Fitting a nanobody to a helical face of aryl-sulfate sulfotransferase

Exposed leucines and phenylalanines gain from being covered, but the glutamates and arginine beside them must keep their water or find a partner. That is the problem posed by a largely helical site on this Acetobacteraceae aryl-sulfate sulfotransferase. The structures and binding effects below are computed, so they are educated guesses rather than measurements.

Target sequence: MPFSKKKGGNASHLQKRSLSISGHATSIALEKEFWDILESAAQRKKIALSKFISNIDSHQREGRPLTSTLRLKALEEAFLSANKHTSLGKYES

Starting nanobody: QVQLQESGGGLVQAGGSLRLSCAASGNVSSIFATGWYRQAPGKEREFVAAIYYGGDAVYADSVKGRFTISRDNAKNTVYLQMNSLKPEDTAVYYCASDTGDYWGQGTQVTVSS

This is the structural model for those sequences.
């Protein structure tokens, strides 16, 4: 869907998921847009989303909450992908 | 439709500062994130910084510690505070929102030695 109606339409735009992170069941709440970006990044690296997130979690340097780290990573992935295209998220258009 | 307008570029001495602005108008409530890119002559466009509506921000390694991105929701404006400027920061700076649907026209930043 090229348009999100008010950024997903959920209260606070958060979607909660339970994932196994480094052997622990962890509950993570992120906006749908961030989940989509993280899933796409994991798919490009040919690894499971939970493994991708575990790698990110294991490399945190500053004791930052996991959700903040994931949002930062998702922003990097989105804008670096766009930097390789003629526009953010679109080839040609 | 969203329109983006950059301002604040100019000529500055190395070590100086500039603040760029990216003012958004139109259907601004639909914007999820806004970023800055830059392109020097003969070089590929490169990412500088981005901020999402909730406030988290990311930076390219080359600008971390010198540049700060922020937003003012009341003015629908995203700012890029550029400190400790180097000649290597010379470029046209563009703001872009969301997945690249909207781009500004660019503002020139020239840092002289």
């Amino acid at each position: 869907m090229p348009f999100s109606k008010k950024k997903g339409g959920n209260a606070s735009h958060l979607q909660k998921r339970s994932l196994s992170i480094s052997g622990h069941a962890t509950s993570i709440a992120l906006e749908k847009e961030f989940w989509d970006i993280l899933e796409s990044a994991a798919q490009r690296k040919k690894i499971a989303l939970s493994k991708f997130i575990s790698n990110i979690d294991s490399h945190q340097r500053e004791g930052r909450p996991l959700t903040s780290t994931l949002r930062l990573k998702a922003l990097e992935e989105a804008f670096l992908s766009a930097n390789k295209h003629t526009s953010l998220g679109k080839y040609e258009s | 439709q969203v329109q983006l307008q950059e301002s604040g570029g100019g000529l500055v001495q190395a070590g100086g500062s500039l603040r760029l602005s990216c003012a958004a108008s139109g259907n601004v409530s639909s914007i999820f994130a806004t970023g800055w890119y830059r392109q020097a002559p003969g070089k590929e466009r490169e990412f500088v910084a981005a901020i999402y509506y909730g406030g988290d921000a990311v930076y390219a390694d080359s600008v971390k510690g010198r540049f700060t991105i922020s937003r003012d929701n009341a003015k629908n404006t995203v700012y890029l505070q550029m400190n400790s400027l180097k000649p290597e920061d010379t470029a046209v700076y563009y703001c872009a929102s969301d997945t690249g649907d909207y781009w500004g026209q660019g503002t020139q930043v020239t840092v002289s030695s």

Numbering runs sequentially along each chain, without an antibody scheme. Every mutation is in the binder, and each step modifies the best design so far, called the parent.

Y53 in CDR2 grazes target S12 and E31, while T99 in CDR3 has no steady contact. Is Y53->F/T99->G tolerated without loss of affinity? No, predicted affinity falls, and the parent stays. The variant has no reliable pose, so the lost hydroxyls and the looser backbone of glycine remain only possible causes.

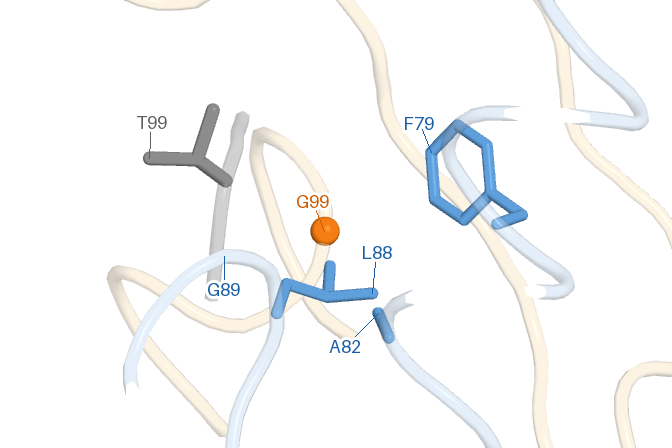
T99->G, overlaid on the parent's pose near target F79, A82 and L88, with the old side chain gray, the new one orange and the target blue. These views use one predicted model apiece and draw its polar contacts as dashes; only those that persist from model to model count as bonds in the text.

Consider V28->T/Y53->R, which changes a CDR1 valine with no steady contact and the same lightly touching tyrosine. Does it raise, lower or preserve binding? It raises predicted binding and becomes the parent. R53 forms a salt bridge with target E33, and the pose shifts, taking Y52 off target R71. Since T28 still has no steady contact, the charge pair is the likelier cause, though neither mutation is tried alone.

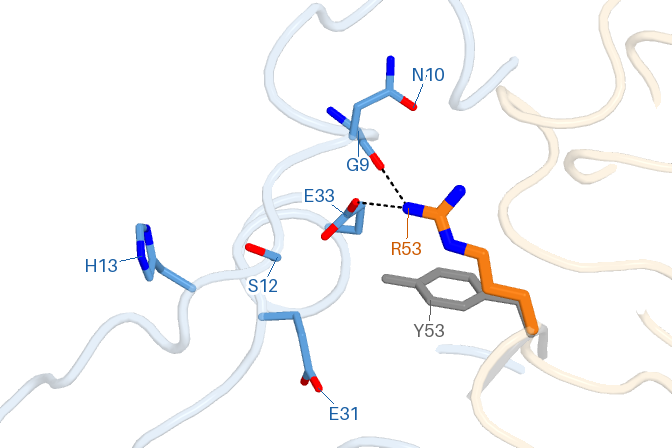
Y53->R near target S12, E31 and E33.

In CDR2, A50 rests on target F79, and V58 on target L72, L75 and E76. How is binding affected by A50->H/V58->L? It is predicted to suffer greatly, and the pair is dropped. No dependable pose emerges. Both replacements are larger, so either may crowd the helix.

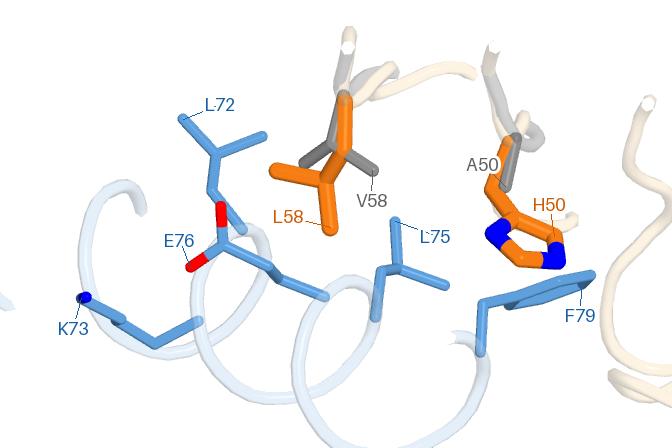
A50->H/V58->L, overlaid on the parent's pose near target L72, L75 and F79.

F32 in CDR1 lies against target E33, F34 and I37. How does the F32->H variant bind compared with the parent? Far more weakly, by prediction, so phenylalanine stays. With no convincing pose to inspect, we can only infer that a smaller, polar ring suits this mostly nonpolar patch poorly.

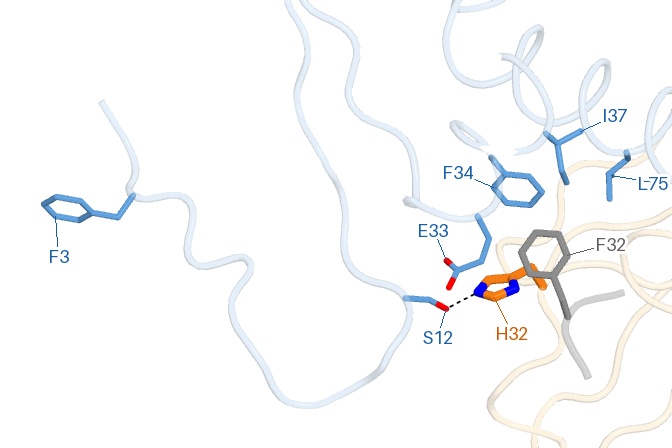
F32->H near target E33, F34 and I37.

A50 sits on target F79, and D98 in CDR3 now only brushes target F3. Does A50->G/D98->P bind more tightly than the parent? Yes, it is predicted to bind much more tightly and is carried forward. In a shifted pose, P98 packs against target A78 and F79, G50 hardly touches F79, and F32 reaches target L75, while T99 leaves target A78. Glycine may make room as proline replaces an unpaired charge with a nonpolar ring, but their contributions cannot be separated.

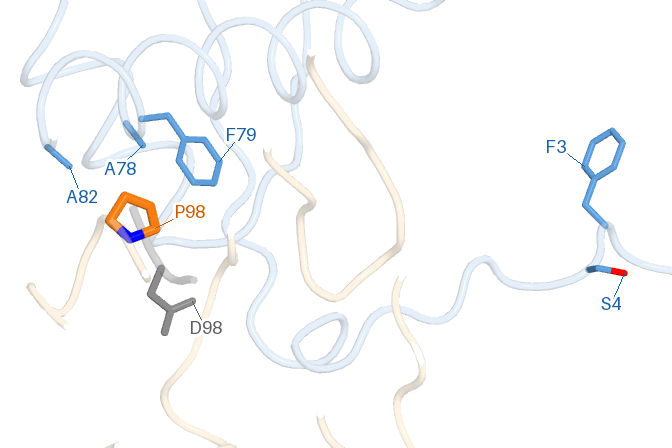
D98->P near target A78, F79 and A82.

Y52 in CDR2 hydrogen-bonds to target E31 and covers target F34 and L75, while R53 has no steady partner in this pose. Does Y52->E/R53->Y give better affinity than the parent has? No, predicted affinity is poorer, and the parent stands. The binder shifts: E52 keeps both packing contacts and pairs with target R71, Y53 meets target N10, and F32 leaves target L75. The new salt bridge may not repay the cost of placing a carboxylate against nonpolar side chains.

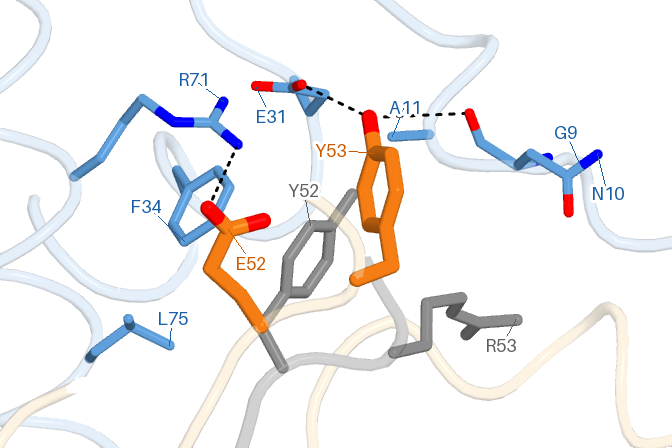
Y52->E/R53->Y near target N10, F34, R71 and L75.

That leaves Y52 on target E31, F34 and L75. Is Y52->S tolerated without loss of affinity? Yes, predicted affinity even improves, making this the parent. S52 touches only target L75, and as the pose moves, D56 settles against target R71 and F32 leaves L75. Losing a hydrogen bond hardly explains a gain, but removing the ring may let CDR2 seat better.

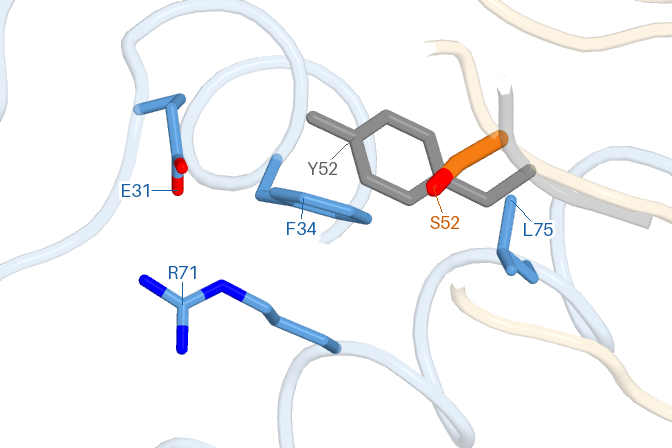
Y52->S near target E31, F34, R71 and L75.

Consider F32->T/I51->F, replacing the ring on target E33, F34 and I37 and a CDR2 isoleucine that skims target F79. Does it raise, lower or preserve binding? It sharply lowers predicted binding and is discarded. T32 makes no steady contact, and F51 only grazes target L75 and F79. The salt bridge from R53 to target E33, present again in the parent, disappears. Uncovering the patch beneath F32 probably outweighs the extra packing gained by D56 and V58.

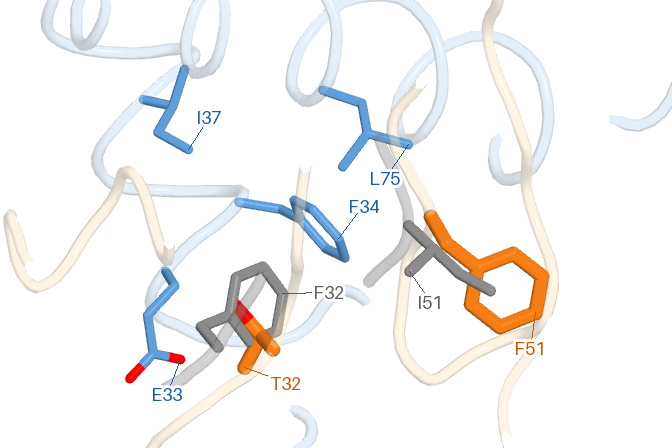
F32->T/I51->F near target F34, I37 and L75.

A57 in CDR2 makes glancing contact with target L72 and L75. How is binding affected by A57->V? Hardly at all in the prediction, so alanine is kept. Valine touches the same leucines just as lightly, suggesting that its extra carbons find little to cover.

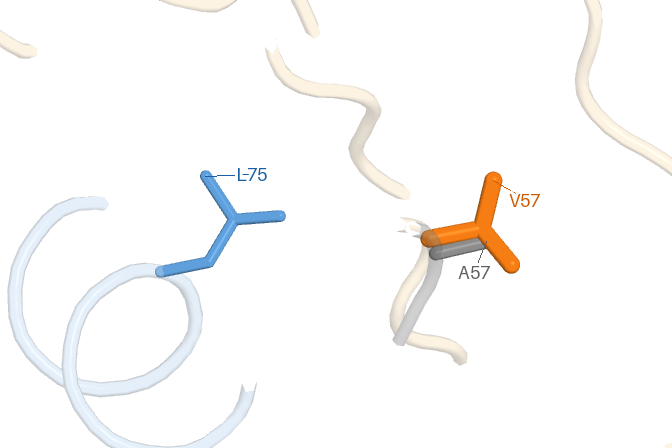
A57->V near target L75.

S52 rests on target L75, and P98 on target A78 and F79. How does S52->I/P98->N bind compared with the parent? It is expected to bind far more weakly and is set aside. I52 spreads over target F34, L75 and F79, but N98 has no steady contact. The shifted pose brings T99 to target R44, while F32 loses target F34, R53 loses target E33 and D56 loses target R71. Isoleucine may displace its neighbours, and asparagine may be too polar to replace proline.

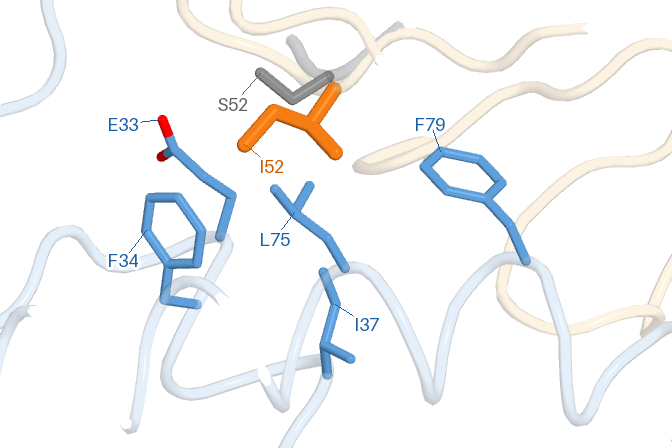
S52->I near target F34, L75 and F79, with the parent overlaid on the new pose.

In CDR1, F32 covers target E33, F34 and I37, and T34 just reaches target F79. Does F32->L/T34->P bind more tightly than the parent? No, less tightly according to the model, and the parent remains. The pose changes, with L32 moving to target L75 and the binder's I31 taking up target E31, E33 and F34. P34 still only grazes target F79, which A33 loses, and the R53 salt bridge breaks. I31 seems an incomplete substitute for the ring, though proline may also distort the loop.

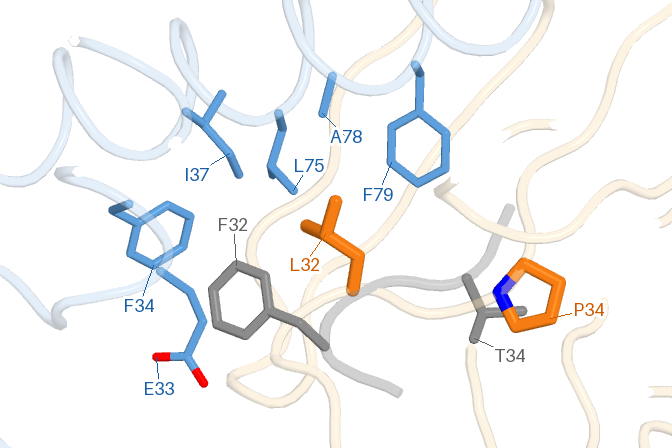
F32->L/T34->P near target F34, I37, L75 and F79.

S52 has just one packing partner, target L75. Does S52->M give better affinity than the parent has? No, predicted affinity is far poorer, so serine stays. Methionine adds target L72, but R53, D56 and P98 lose target E33, R71 and A78 respectively. The local gain apparently disturbs the wider fit. Size alone cannot explain this, since the larger tyrosine trailed serine by less.

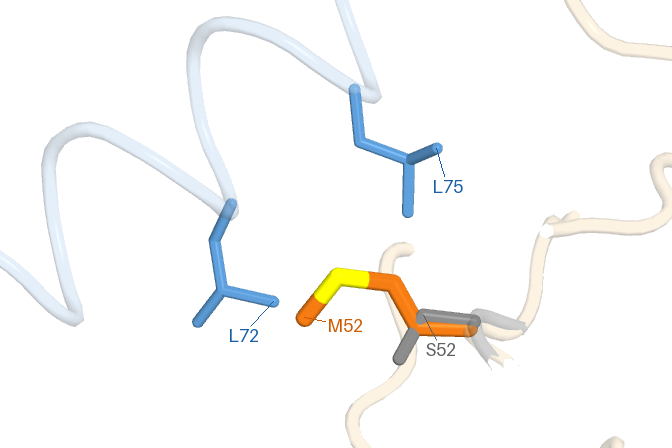
S52->M near target L72 and L75, with the parent overlaid on the new pose.

G50 lightly touches target F79, and S52 lies on target L75. Is G50->R/S52->R tolerated without loss of affinity? No, predicted affinity drops steeply, and neither is kept. The model finds no trustworthy pose. Two long cations would plausibly be hard to bury against nonpolar residues, especially near target R71.

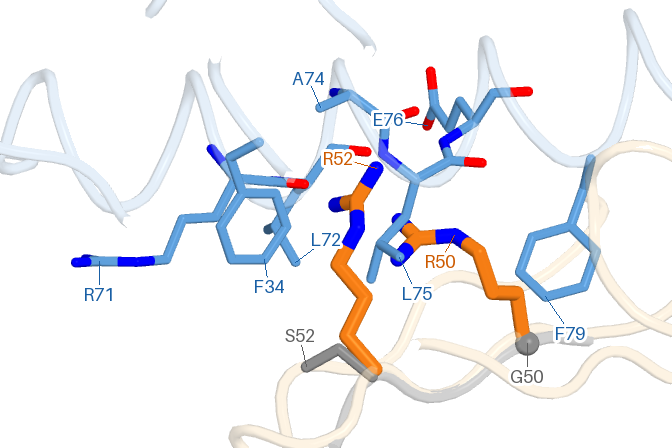
G50->R/S52->R, overlaid on the parent's pose near target R71, L75 and F79.

Consider S52->P/A96->L, changing the serine on target L75 and a CDR3 alanine at the edge of target F79. Does it raise, lower or preserve binding? It greatly lowers predicted binding, leaving the parent in place. The pose is uncertain. Proline could strain CDR2, or leucine could crowd the target's phenylalanine.

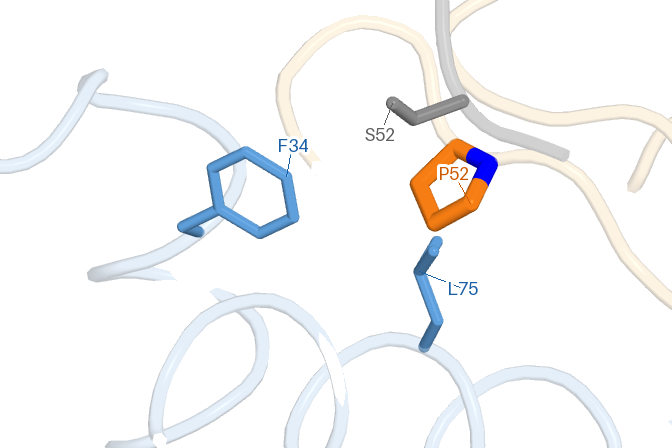
S52->P, overlaid on the parent's pose near target F34 and L75.

The parent's F32 sits against target E33, F34 and I37. How is binding affected by F32->I? It is predicted to weaken greatly, and the mutation is rejected. I32 contacts target E31, E33 and F34 but misses I37, and the R53 salt bridge is lost. Together with the histidine result, this suggests that the patch needs the reach and flat shape of a phenyl ring as well as its hydrophobicity.

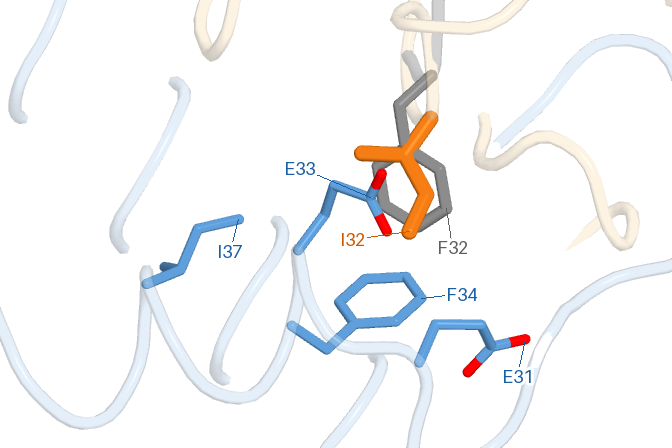
F32->I near target E31, E33, F34 and I37.

In CDR2, S52 touches target L75 and D56 leans on target R71. How does S52->D/D56->E bind compared with the parent? Much more weakly, the prediction says, so both are dropped. D52 remains on target L75, E56 moves to target L72 and L75, and R53 loses target E33. Two carboxylates against leucines probably shed water with nothing to compensate.

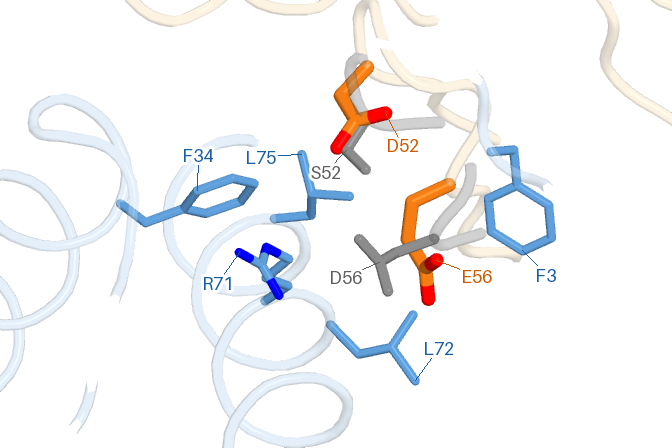
S52->D/D56->E near target R71, L72 and L75.

In CDR3, P98 covers target A78 and F79, and D101 brushes target T86. Does P98->I/D101->I bind more tightly than the parent? No, predicted binding is about equal, and the parent is retained. I98 keeps target F79 but loses A78, while I101 packs on target A82 and H85. The gain and loss may cancel.

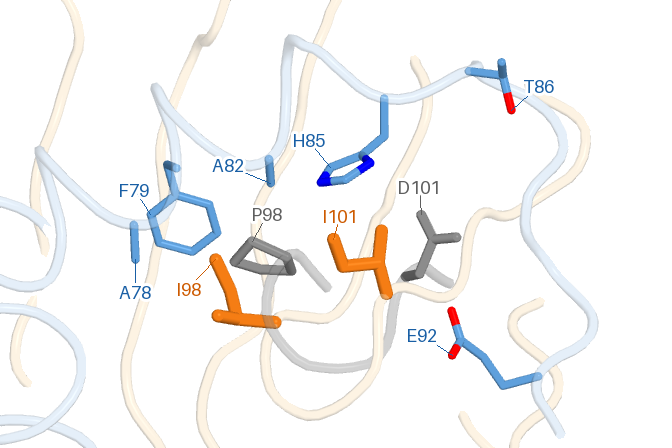
P98->I/D101->I near target A78, F79, A82 and H85.

The best design carries V28->T/A50->G/Y52->S/Y53->R/D98->P. It has a confidently modelled interface and is predicted to bind far better than the start.

Final nanobody: QVQLQESGGGLVQAGGSLRLSCAASGNTSSIFATGWYRQAPGKEREFVAGISRGGDAVYADSVKGRFTISRDNAKNTVYLQMNSLKPEDTAVYYCASPTGDYWGQGTQVTVSS

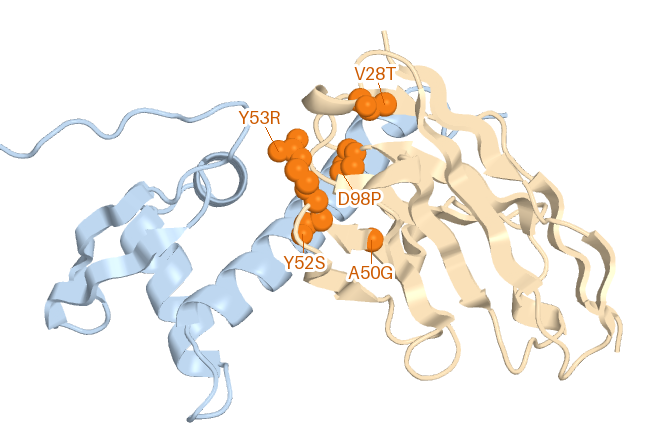
The final complex, with the target pale blue, the binder pale orange and side chains that differ from the start as orange spheres.

The predictions favor a nonpolar cover for target F79, supplied by binder A33, Y37, F47 and P98, with V58 along target L72, L75 and E76. Framework Y37 and R45 add hydrogen bonds to the target's F79 backbone and N83, though neither is varied here. The patch at target F34 and I37 prefers phenylalanine at binder position 32. Glycine at 50 with proline at 98 is favored, as is a small, neutral serine at 52. At the polar edge, arginine at 53 pairs with target E33 and aspartate at 56 lies against target R71.

The models argue against replacing F32, putting bulk or charge at 50 and 52, and adding local packing at the expense of contacts elsewhere in the interface.